# Replacements in a minibinder against a cyanobacterial methyltransferase domain protein

The binder covered a largely helical, hydrophobic surface on a methyltransferase type 11 domain-containing protein from Cyanophyceae. The binder itself had 74 residues and three helices. All structures and effects described here came from computational prediction, and none was measured.

Target sequence: MLSSLSALPVHLYRCLSCGQEGLNLPPGREPGAAADRVYCPRCGQIYPITAFGAVDFLAAARDLPLTPAQAIAHLPGFAWGYDRLWRPWALSLLSGERFGSEREGQLLAELVGEADPVLDLGTAGGYWSRLLLARDPQRTVIGLDNATGVLAEAAQQAQPHWQRYSLVRARAEQLPLASGAFGAVISGATLNEVPLDPCLREVARVLKPGGVFVSMHSQQVQGWGQRVQQLLEATGLRFFSADQLRWHFAQVGLRLERYLSFGWVAFVQAVRL

Starting binder: MSEEKKKVLKIINEAKKAARKLAEKKGPEGRPALHIEPELSLFEAYVKSLPDDNPNYDYYYNFLKELKKILEDA

Predicted starting complex, target first:
């Protein structure tokens, strides 16, 4: 699995305990041996590496009660079925047009440009990460999610790209990643589910000046879809218009550059000022 | 299985049928309803995993009842 891959990008990590930027692998490892932890050289905090190679910044956190949506992500077989069977067709259904993985990958790559390294915020099974990695052999990606089941699936599917893709288990509102470290942050369908402003503050923090934020989300719609969205807001989901997102981006120093609507979904590109 | 759990599972399936009918009725504009059906199937699997005395069955039922009404009225 990823635990047997080349060196983790530990210079891009940030300690959640003391804020030290740059973490270490343990000294004295035998050549070719898989690492089982990273540690903070300043305060000594240890973060375990999962059996599938993700650095787990949530391992010491107490389990919190799961919402139904969070619990579904942990069901046996969910990550496999979602990522392999459903995700490639989701955009065609939500947009109402032919929007398969080739078109999605081309659009994503256009919006990201040459930016590197990339943070995939809410990587799930790694679908967007793999679209970028397949199209650019020099691209490097860190995938981030809070659910171990989807990260295990991402690791399994990452085998063709193992040298250029690594995984982190963390919360989106408290990124264990260094300030100004990323050329891009991408987020496929995560903005509707997270505390928007805290997450955007972290996105802006980890981006280089001039770096890009590229996101896809369910946008506010009219008609019967609006009524479904109003019902879903009672469960904690949030839906935004282009003007609302522009305002929230501006509060954290992100300038909205492009807003591309496709039926019920939108792709956005913003630049860190 | 408790009556509350049975009611939730039943109305999930009714909502799935309503989503399918909406997609057929409205053509391209109704196509996003086809995304709702798989989500309801995942929720059905979650509900099946819950104990009979889970305190949230009435909440789930009322949510699904409103969703079904929206889909039928569309």
């Amino acid at each position: 699995m990823l635990s047997s891959l080349s060196a983790l990008p530990v210079h891009l990590y940030r300690c959640l305990s003391c804020g030290q930027e740059g973490l270490n692998l343990p000294p004295g490892r035998e050549p070719g041996a898989a690492a089982d932890r990273v540690y903070c050289p300043r305060c000594g905090q240890i973060y375990p590496i999962t059996a599938f190679g993700a650095v787990d910044f949530l391992a010491a956190a107490r389990d919190l009660p799961l919402t139904p949506a969070q619990a579904i992500a942990h069901l046996p077989g969910f990550a496999w079925g979602y990522d392999r069977l459903w995700r490639p067709w989701a955009l065609s259904l939500l947009s109402g047009e032919r929007f398969g993985s080739e078109r999605e990958g081309q659009l994503l790559a256009e919006l990201v440009g040459e930016a590197d390294p990339v943070l995939d915020l809410g990587t799930a099974g790694g679908y967007w990460s793999r679209l970028l990695l397949a199209r650019d052999p020099q691209r490097t990606v860190i995938g981030l999610d809070n659910a171990t089941g989807v990260l295990a699936e991402a690791a399994q599917q990452a085998q063709p790209h193992w040298q250029r893709y690594s995984l982190v288990r963390a919360r989106a509102e408290q990124l264990p990643l260094a300030s100004g470290a990323f050329g891009a942050v991408i987020s496929g369908a995560t903005l509707n589910e997270v505390p928007l402003d805290p997450c955007l503050r972290e996105v802006a923090r980890v981006l280089k000046p001039g770096g890009v934020f590229v996101s896809m989300h369910s946008q506010q719609v009219q008609g019967w879809g609006q009524r479904v969205q109003q019902l879903l807001e009672a469960t904690g989901l949030r839906f935004f218009s282009a003007d609302q997102l522009r305002w929230h981006f501006a509060q954290v120093g992100l300038r909205l550059e492009r807003y591309l609507s496709f039926g019920w979904v939108a792709f956005v590109q913003a630049v860190r000022l | 299985m408790s009556e509350e759990k049975k009611k939730v599972l039943k109305i999930i399936n009714e909502a799935k049928k309503a989503a399918r009918k909406l997609a057929e009725k409205k053509g391209p504009e109704g196509r996003p309803a086809l995304h709702i059906e798989p989500e309801l199937s995942l929720f059905e699997a979650y509900v099946k995993s819950l104990p009979d005395d889970n305190p949230n069955y009435d909440y789930y039922y009322n949510f699904l009842k409103e969703l079904k009404k929206i889909l039928e009225d569309a």

Each variant was built from and compared with the reference, the best design up to that point.

## L22R/D73I

Binder Leu22, in the first helix, rested against target Trp224, while binder Asp73 had no regular partner. The predicted consequence of L22R/D73I for complex formation was a large loss.

The variant could not be placed reliably on the target. Putting a charge in place of the leucine beside Trp224 was a plausible cause, although neither replacement was tested alone.

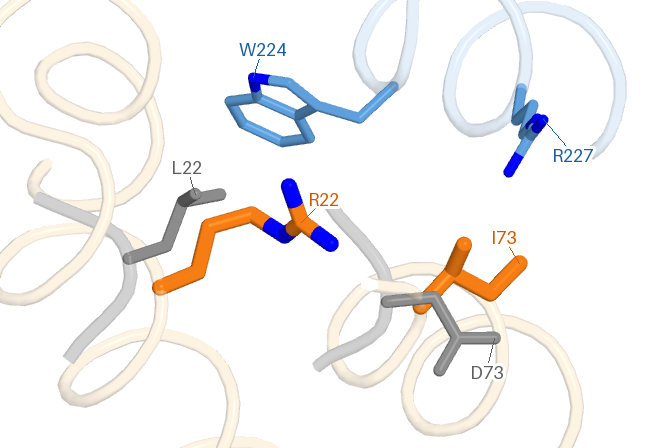
L22R/D73I near target Trp224 and Arg227, with old side chains gray, new ones orange and target residues blue. Each close-up shows one of several predicted models, with close polar atoms joined by dashes; the text counts only contacts that most of the models share.

## L34P/Y59F

Binder Leu34 contacted target Leu93, and binder Tyr59 grazed target Ala234 and Thr235. Introduced into the reference, L34P/Y59F was a major setback for predicted binding.

No dependable complex emerged. Proline lacks a backbone amide hydrogen and may have distorted the second helix.

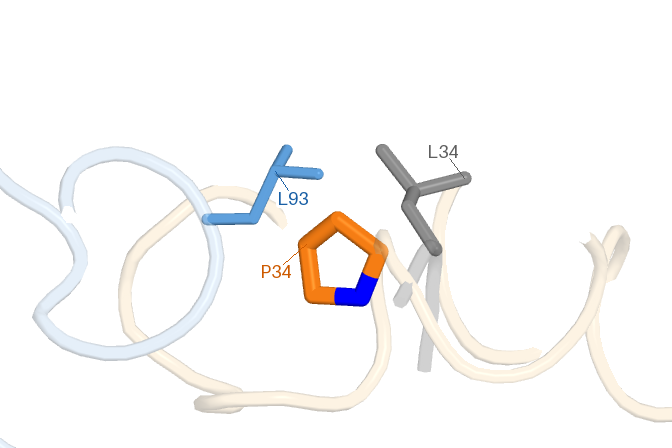
L34P beside target Leu93, with the variant laid onto the earlier design's pose.

## K69D/A74Q

Binder Lys69 made no lasting contact, while the terminal Ala74 touched target Trp224. With K69D/A74Q, computed affinity decreased relative to the reference.

Gln74 still touched Trp224, Asp69 found no partner, and binder Asp73 gained a salt bridge to target Arg227. These contacts did not explain the decline.

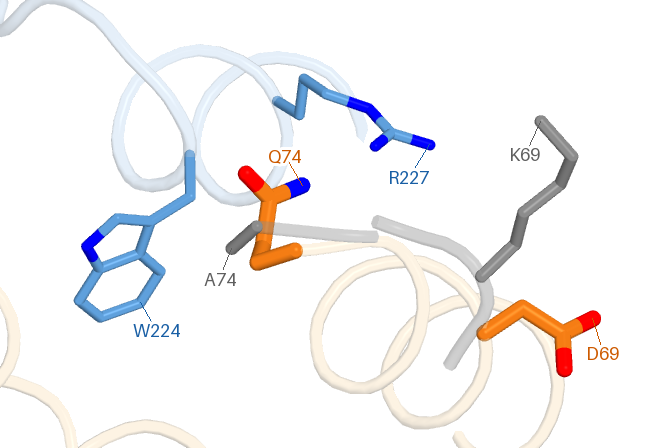
K69D/A74Q with target Trp224 and Arg227.

## H35M/I70T

Binder His35 lay against target Trp86, Ala90 and Leu94, and binder Ile70 against target Arg227, Val228 and Leu231. The call for H35M/I70T was that predicted binding went sharply down.

The binder's placement became uncertain. Losing a ring at position 35, nonpolar bulk at position 70, or both could have loosened the fit.

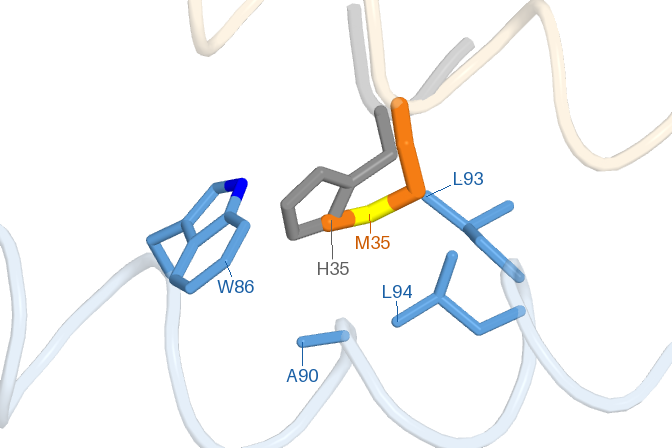
H35M with target Trp86, Ala90, Leu93 and Leu94.

## L34M/A74L

Binder Leu34 and Ala74 met target Leu93 and Trp224, respectively. According to the model, L34M/A74L likely diminished binding greatly.

There was no trustworthy arrangement to inspect. Both new residues were hydrophobic, so shape or size may have been the difficulty.

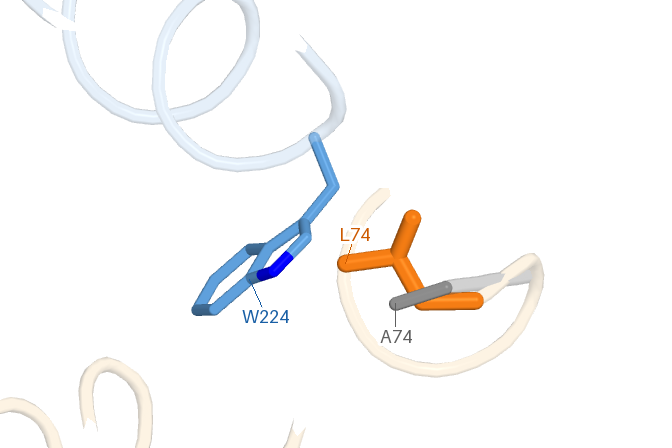
A74L beside target Trp224.

## R31D/L71F

Binder Arg31 leaned on target Gly96, and binder Leu71 on target Trp224. For modelled complex formation, R31D/L71F meant a loss.

Asp31 only brushed target Leu93, while Phe71 stayed on Trp224. Binder Ile36 lost Trp224, and binder Tyr46 lost target Ala71 and Ile72. A short acid may have suited the area near target Glu97 poorly, or the larger Phe71 may have shifted the binder.

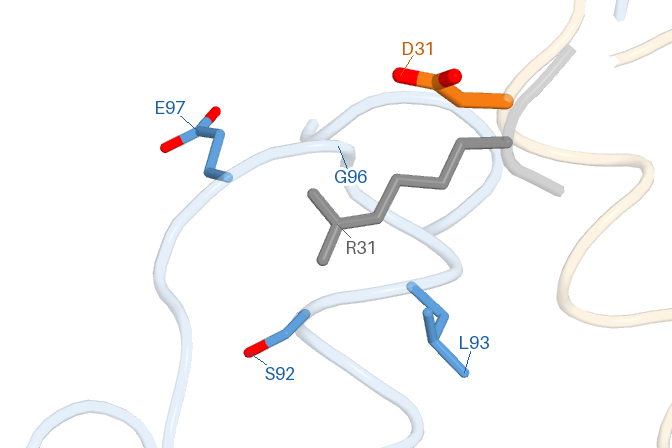
R31D with target Ser92, Leu93, Gly96 and Glu97.

## E29I/Y59F

Binder Glu29 made marginal contact with target Trp224, as binder Tyr59 did with target Ala234 and Thr235. In this binder, E29I/Y59F was a setback for expected binding.

The Ile29 backbone hydrogen-bonded to Trp224, and Phe59 settled against target Pro68 and Thr235. Binder His35 gained target Trp264, but binder Leu34 left target Leu93. That loss may have outweighed the gains, though the contacts gave no clear answer.

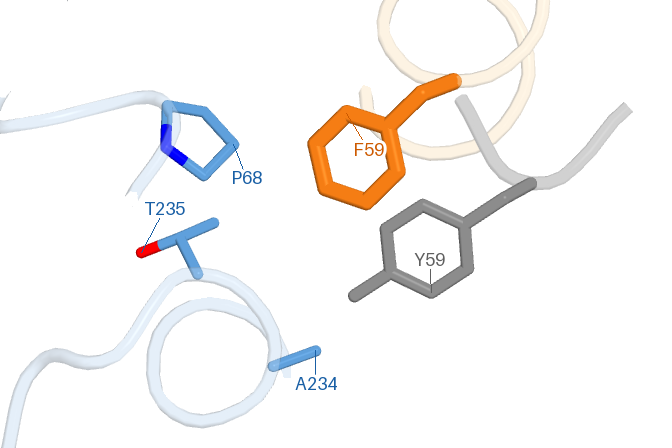
Y59F with target Pro68, Ala234 and Thr235.

## R31E/P32V

Binder Arg31 touched target Gly96, and binder Pro32 fitted against target Trp224 and Trp264. With R31E/P32V, predicted affinity fell far below that of the reference.

The model found no convincing binding mode. An acid at position 31 may again have been unfavorable, and valine may have matched the tryptophans less well than the compact proline ring.

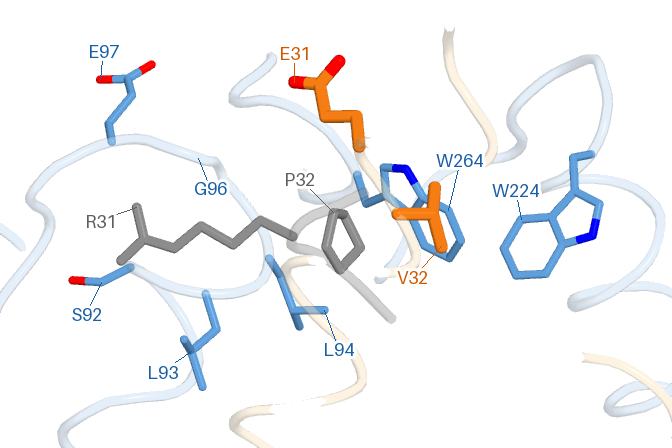
R31E/P32V with target Ser92, Leu93, Leu94, Gly96, Glu97, Trp224 and Trp264.

## Y46W/F63Y

Binder Tyr46 covered target Pro68, Ala71 and Ile72, while binder Phe63 covered target Leu231, Leu232 and Thr235. For Y46W/F63Y, computed binding was down.

Trp46 exchanged Ile72 for target Leu75, Tyr63 lost Leu232, and binder Pro32 gained target Leu94. The bulkier ring or the added hydroxyl may have fitted these mostly nonpolar patches less closely.

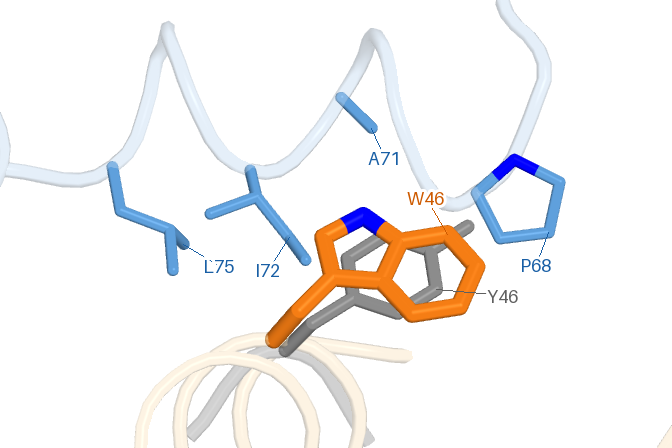
Y46W with target Pro68, Ala71, Ile72 and Leu75.

## H35F/L42F

Binder His35 sat against target Trp86, Ala90 and Leu94, while binder Leu42 reached target Phe78. By the model's account, H35F/L42F likely enhanced binding, and this variant replaced the starting design as the reference.

Phe35 kept the histidine's partners and added target Leu93. Phe42 kept Phe78 and added target Tyr82 and Trp86. Hydrogen bonds formed from the binder's Glu29 backbone to target Trp224 and from binder Glu39 to Trp86. The phenyl rings probably filled this aromatic, leucine-rich surface better, although their separate contributions were unknown.

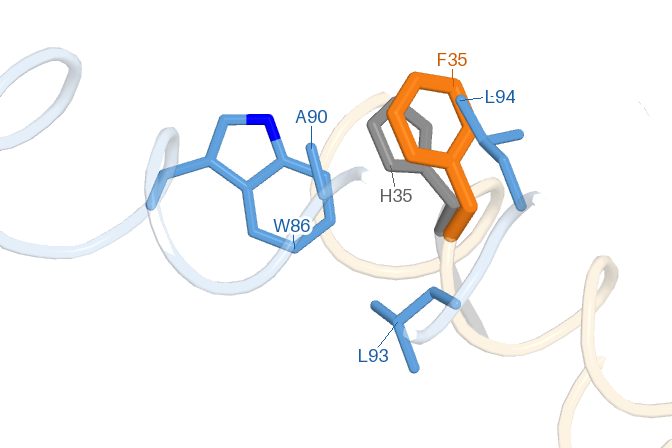
H35F with target Trp86, Ala90, Leu93 and Leu94.

## A33E/F42E

Binder Ala33 adjoined target Trp224, and binder Phe42 lay among target Phe78, Tyr82 and Trp86. A33E/F42E brought a large loss in predicted complex formation.

No reliable bound structure resulted. Both replacements put carboxylates at positions that had faced aromatic rings, where shedding water was probably costly.

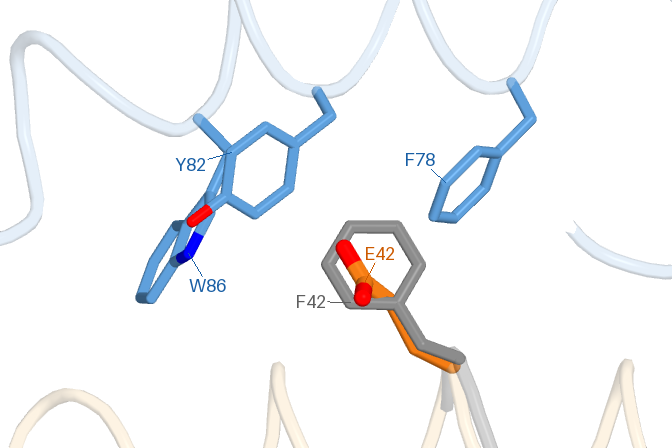
F42E with target Phe78, Tyr82 and Trp86, with the variant laid onto the earlier design's pose.

## S49T/I70Q

Binder Ser49 had no consistent partner, whereas binder Ile70 contacted target Arg227, Val228 and Leu231. Introducing S49T/I70Q set modelled binding back severely.

Thr49 skimmed target Leu75. Gln70 stayed against Arg227 and hydrogen-bonded to it, but lost Val228 and Leu231. Binder Pro32 gained target Leu94, and binder Phe35 lost target Leu93. Together with the earlier threonine variant, this suggested that position 70 needed hydrophobic bulk.

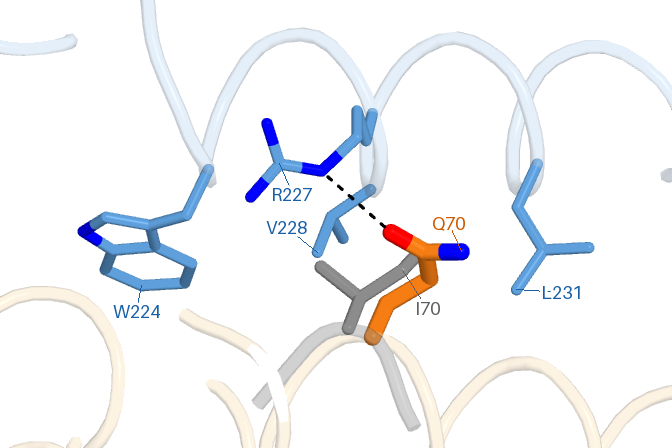
I70Q with target Trp224, Arg227, Val228 and Leu231.

## F42V/L67W

Binder Phe42 engaged target Phe78, Tyr82 and Trp86, and binder Leu67 met target Val228 and Leu231. Expected affinity for F42V/L67W decreased greatly relative to the reference.

The complex was too uncertain to interpret. Valine may have been too short to reach the aromatic cluster, and tryptophan too large for the leucine's space.

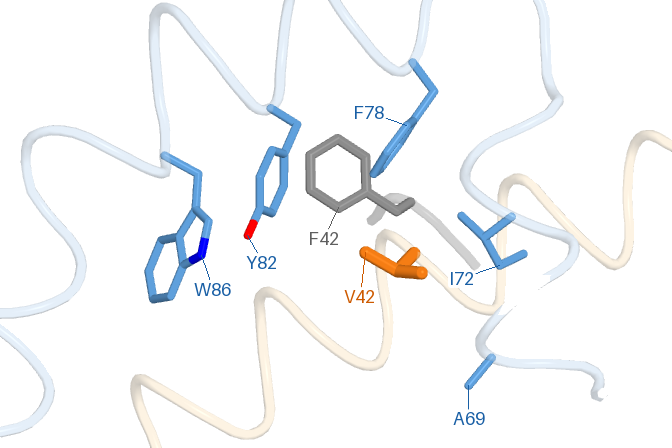
F42V with target Ala69, Ile72, Phe78, Tyr82 and Trp86.

## R31Y/E39Q

In the reference, binder Arg31 lightly touched target Leu93 and Gly96, and binder Glu39 hydrogen-bonded to target Trp86. Predicted binding was up for R31Y/E39Q, and both replacements were carried forward.

Tyr31 made fuller contact with Leu93 and Gly96, and binder Pro32 gained target Leu94. Gln39 had no stable partner, binder Glu29 lost its backbone hydrogen bond to target Trp224, and binder Phe42 lost target Tyr82. Better packing around the tyrosine ring may have outweighed those losses, but neither replacement was isolated.

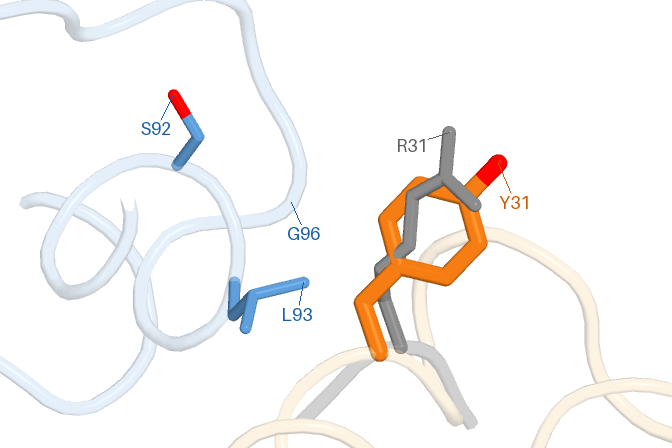
R31Y with target Ser92, Leu93 and Gly96.

## P28V/N56H

Binder Pro28 only just reached target Gly96, and Asn56, in a binder loop, made no sustained contact. The model indicated that P28V/N56H likely enhanced binding, and the variant became the reference.

Val28 rested on Gly96, and His56 reached target Pro68. Binder Phe35, Phe42 and Phe43 gained target Tyr82, Gly81 and Ala71, respectively, while binder Tyr31, Phe42 and Tyr46 lost target Gly96, Phe78 and Pro68. The new contacts may have extended the interface and reseated the second helix.

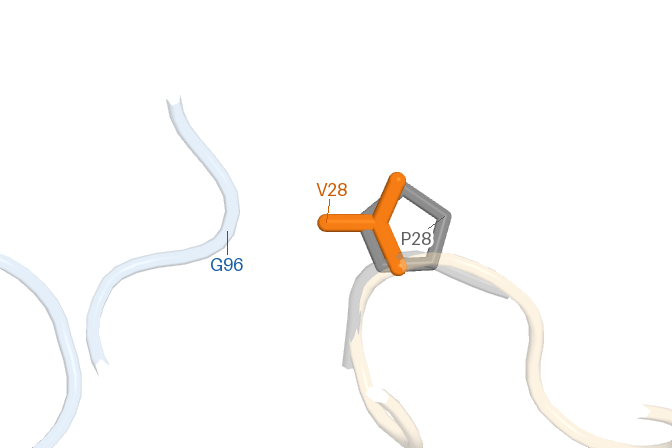
P28V beside target Gly96.

## H35F/L42F with R31Y/E39Q and P28V/N56H

The best design carried these six replacements. It was predicted to bind far better than the starting design, with a confidently modelled interface.

Final binder: MSEEKKKVLKIINEAKKAARKLAEKKGVEGYPALFIEPQLSFFEAYVKSLPDDNPHYDYYYNFLKELKKILEDA

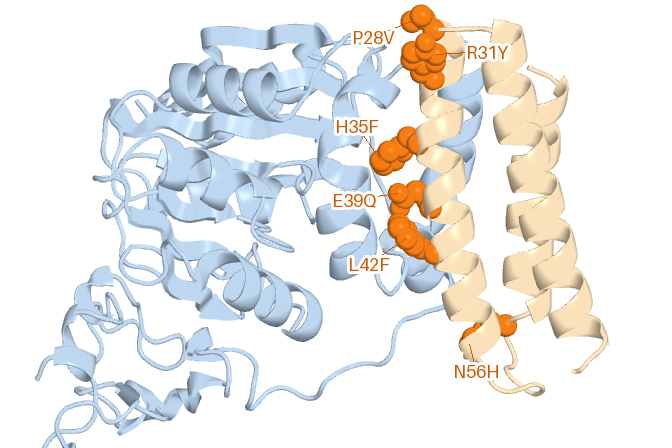
The whole final complex, with the target pale blue, the binder pale orange and side chains that differ from the start as orange spheres.

## What the predictions favored

The predictions favored a broad hydrophobic face on the binder's second and third helices. Because replacements came in pairs, preferences at single positions remained inferences.

On the second helix, phenylalanines at binder positions 35 and 42 suited the target surface from Tyr82 and Trp86 to Leu93 and Leu94. Binder Val28, Tyr31 and Leu34 covered the edge at target Leu93 and Gly96. The binder's compact Pro32 and Ala33, with Leu22, Ile36, Leu71 and Ala74, surrounded target Trp224.

On the third helix, nonpolar Phe63, Leu67 and Ile70 matched the target's Val228, Leu231 and Leu232 patch. Rings at binder positions 43, 46, 56, 59 and 60 covered the target stretch from Pro68 to Leu75.

Changes to avoid in the binder included charges at positions 22, 33 and 42, acids at 31, polar residues at 70, a short side chain at 42, extra bulk at 67 or 74, and replacing Pro32 or Leu34. A new salt bridge or hydrogen bond was not enough to improve predicted binding, and close nonpolar fit appeared to matter more.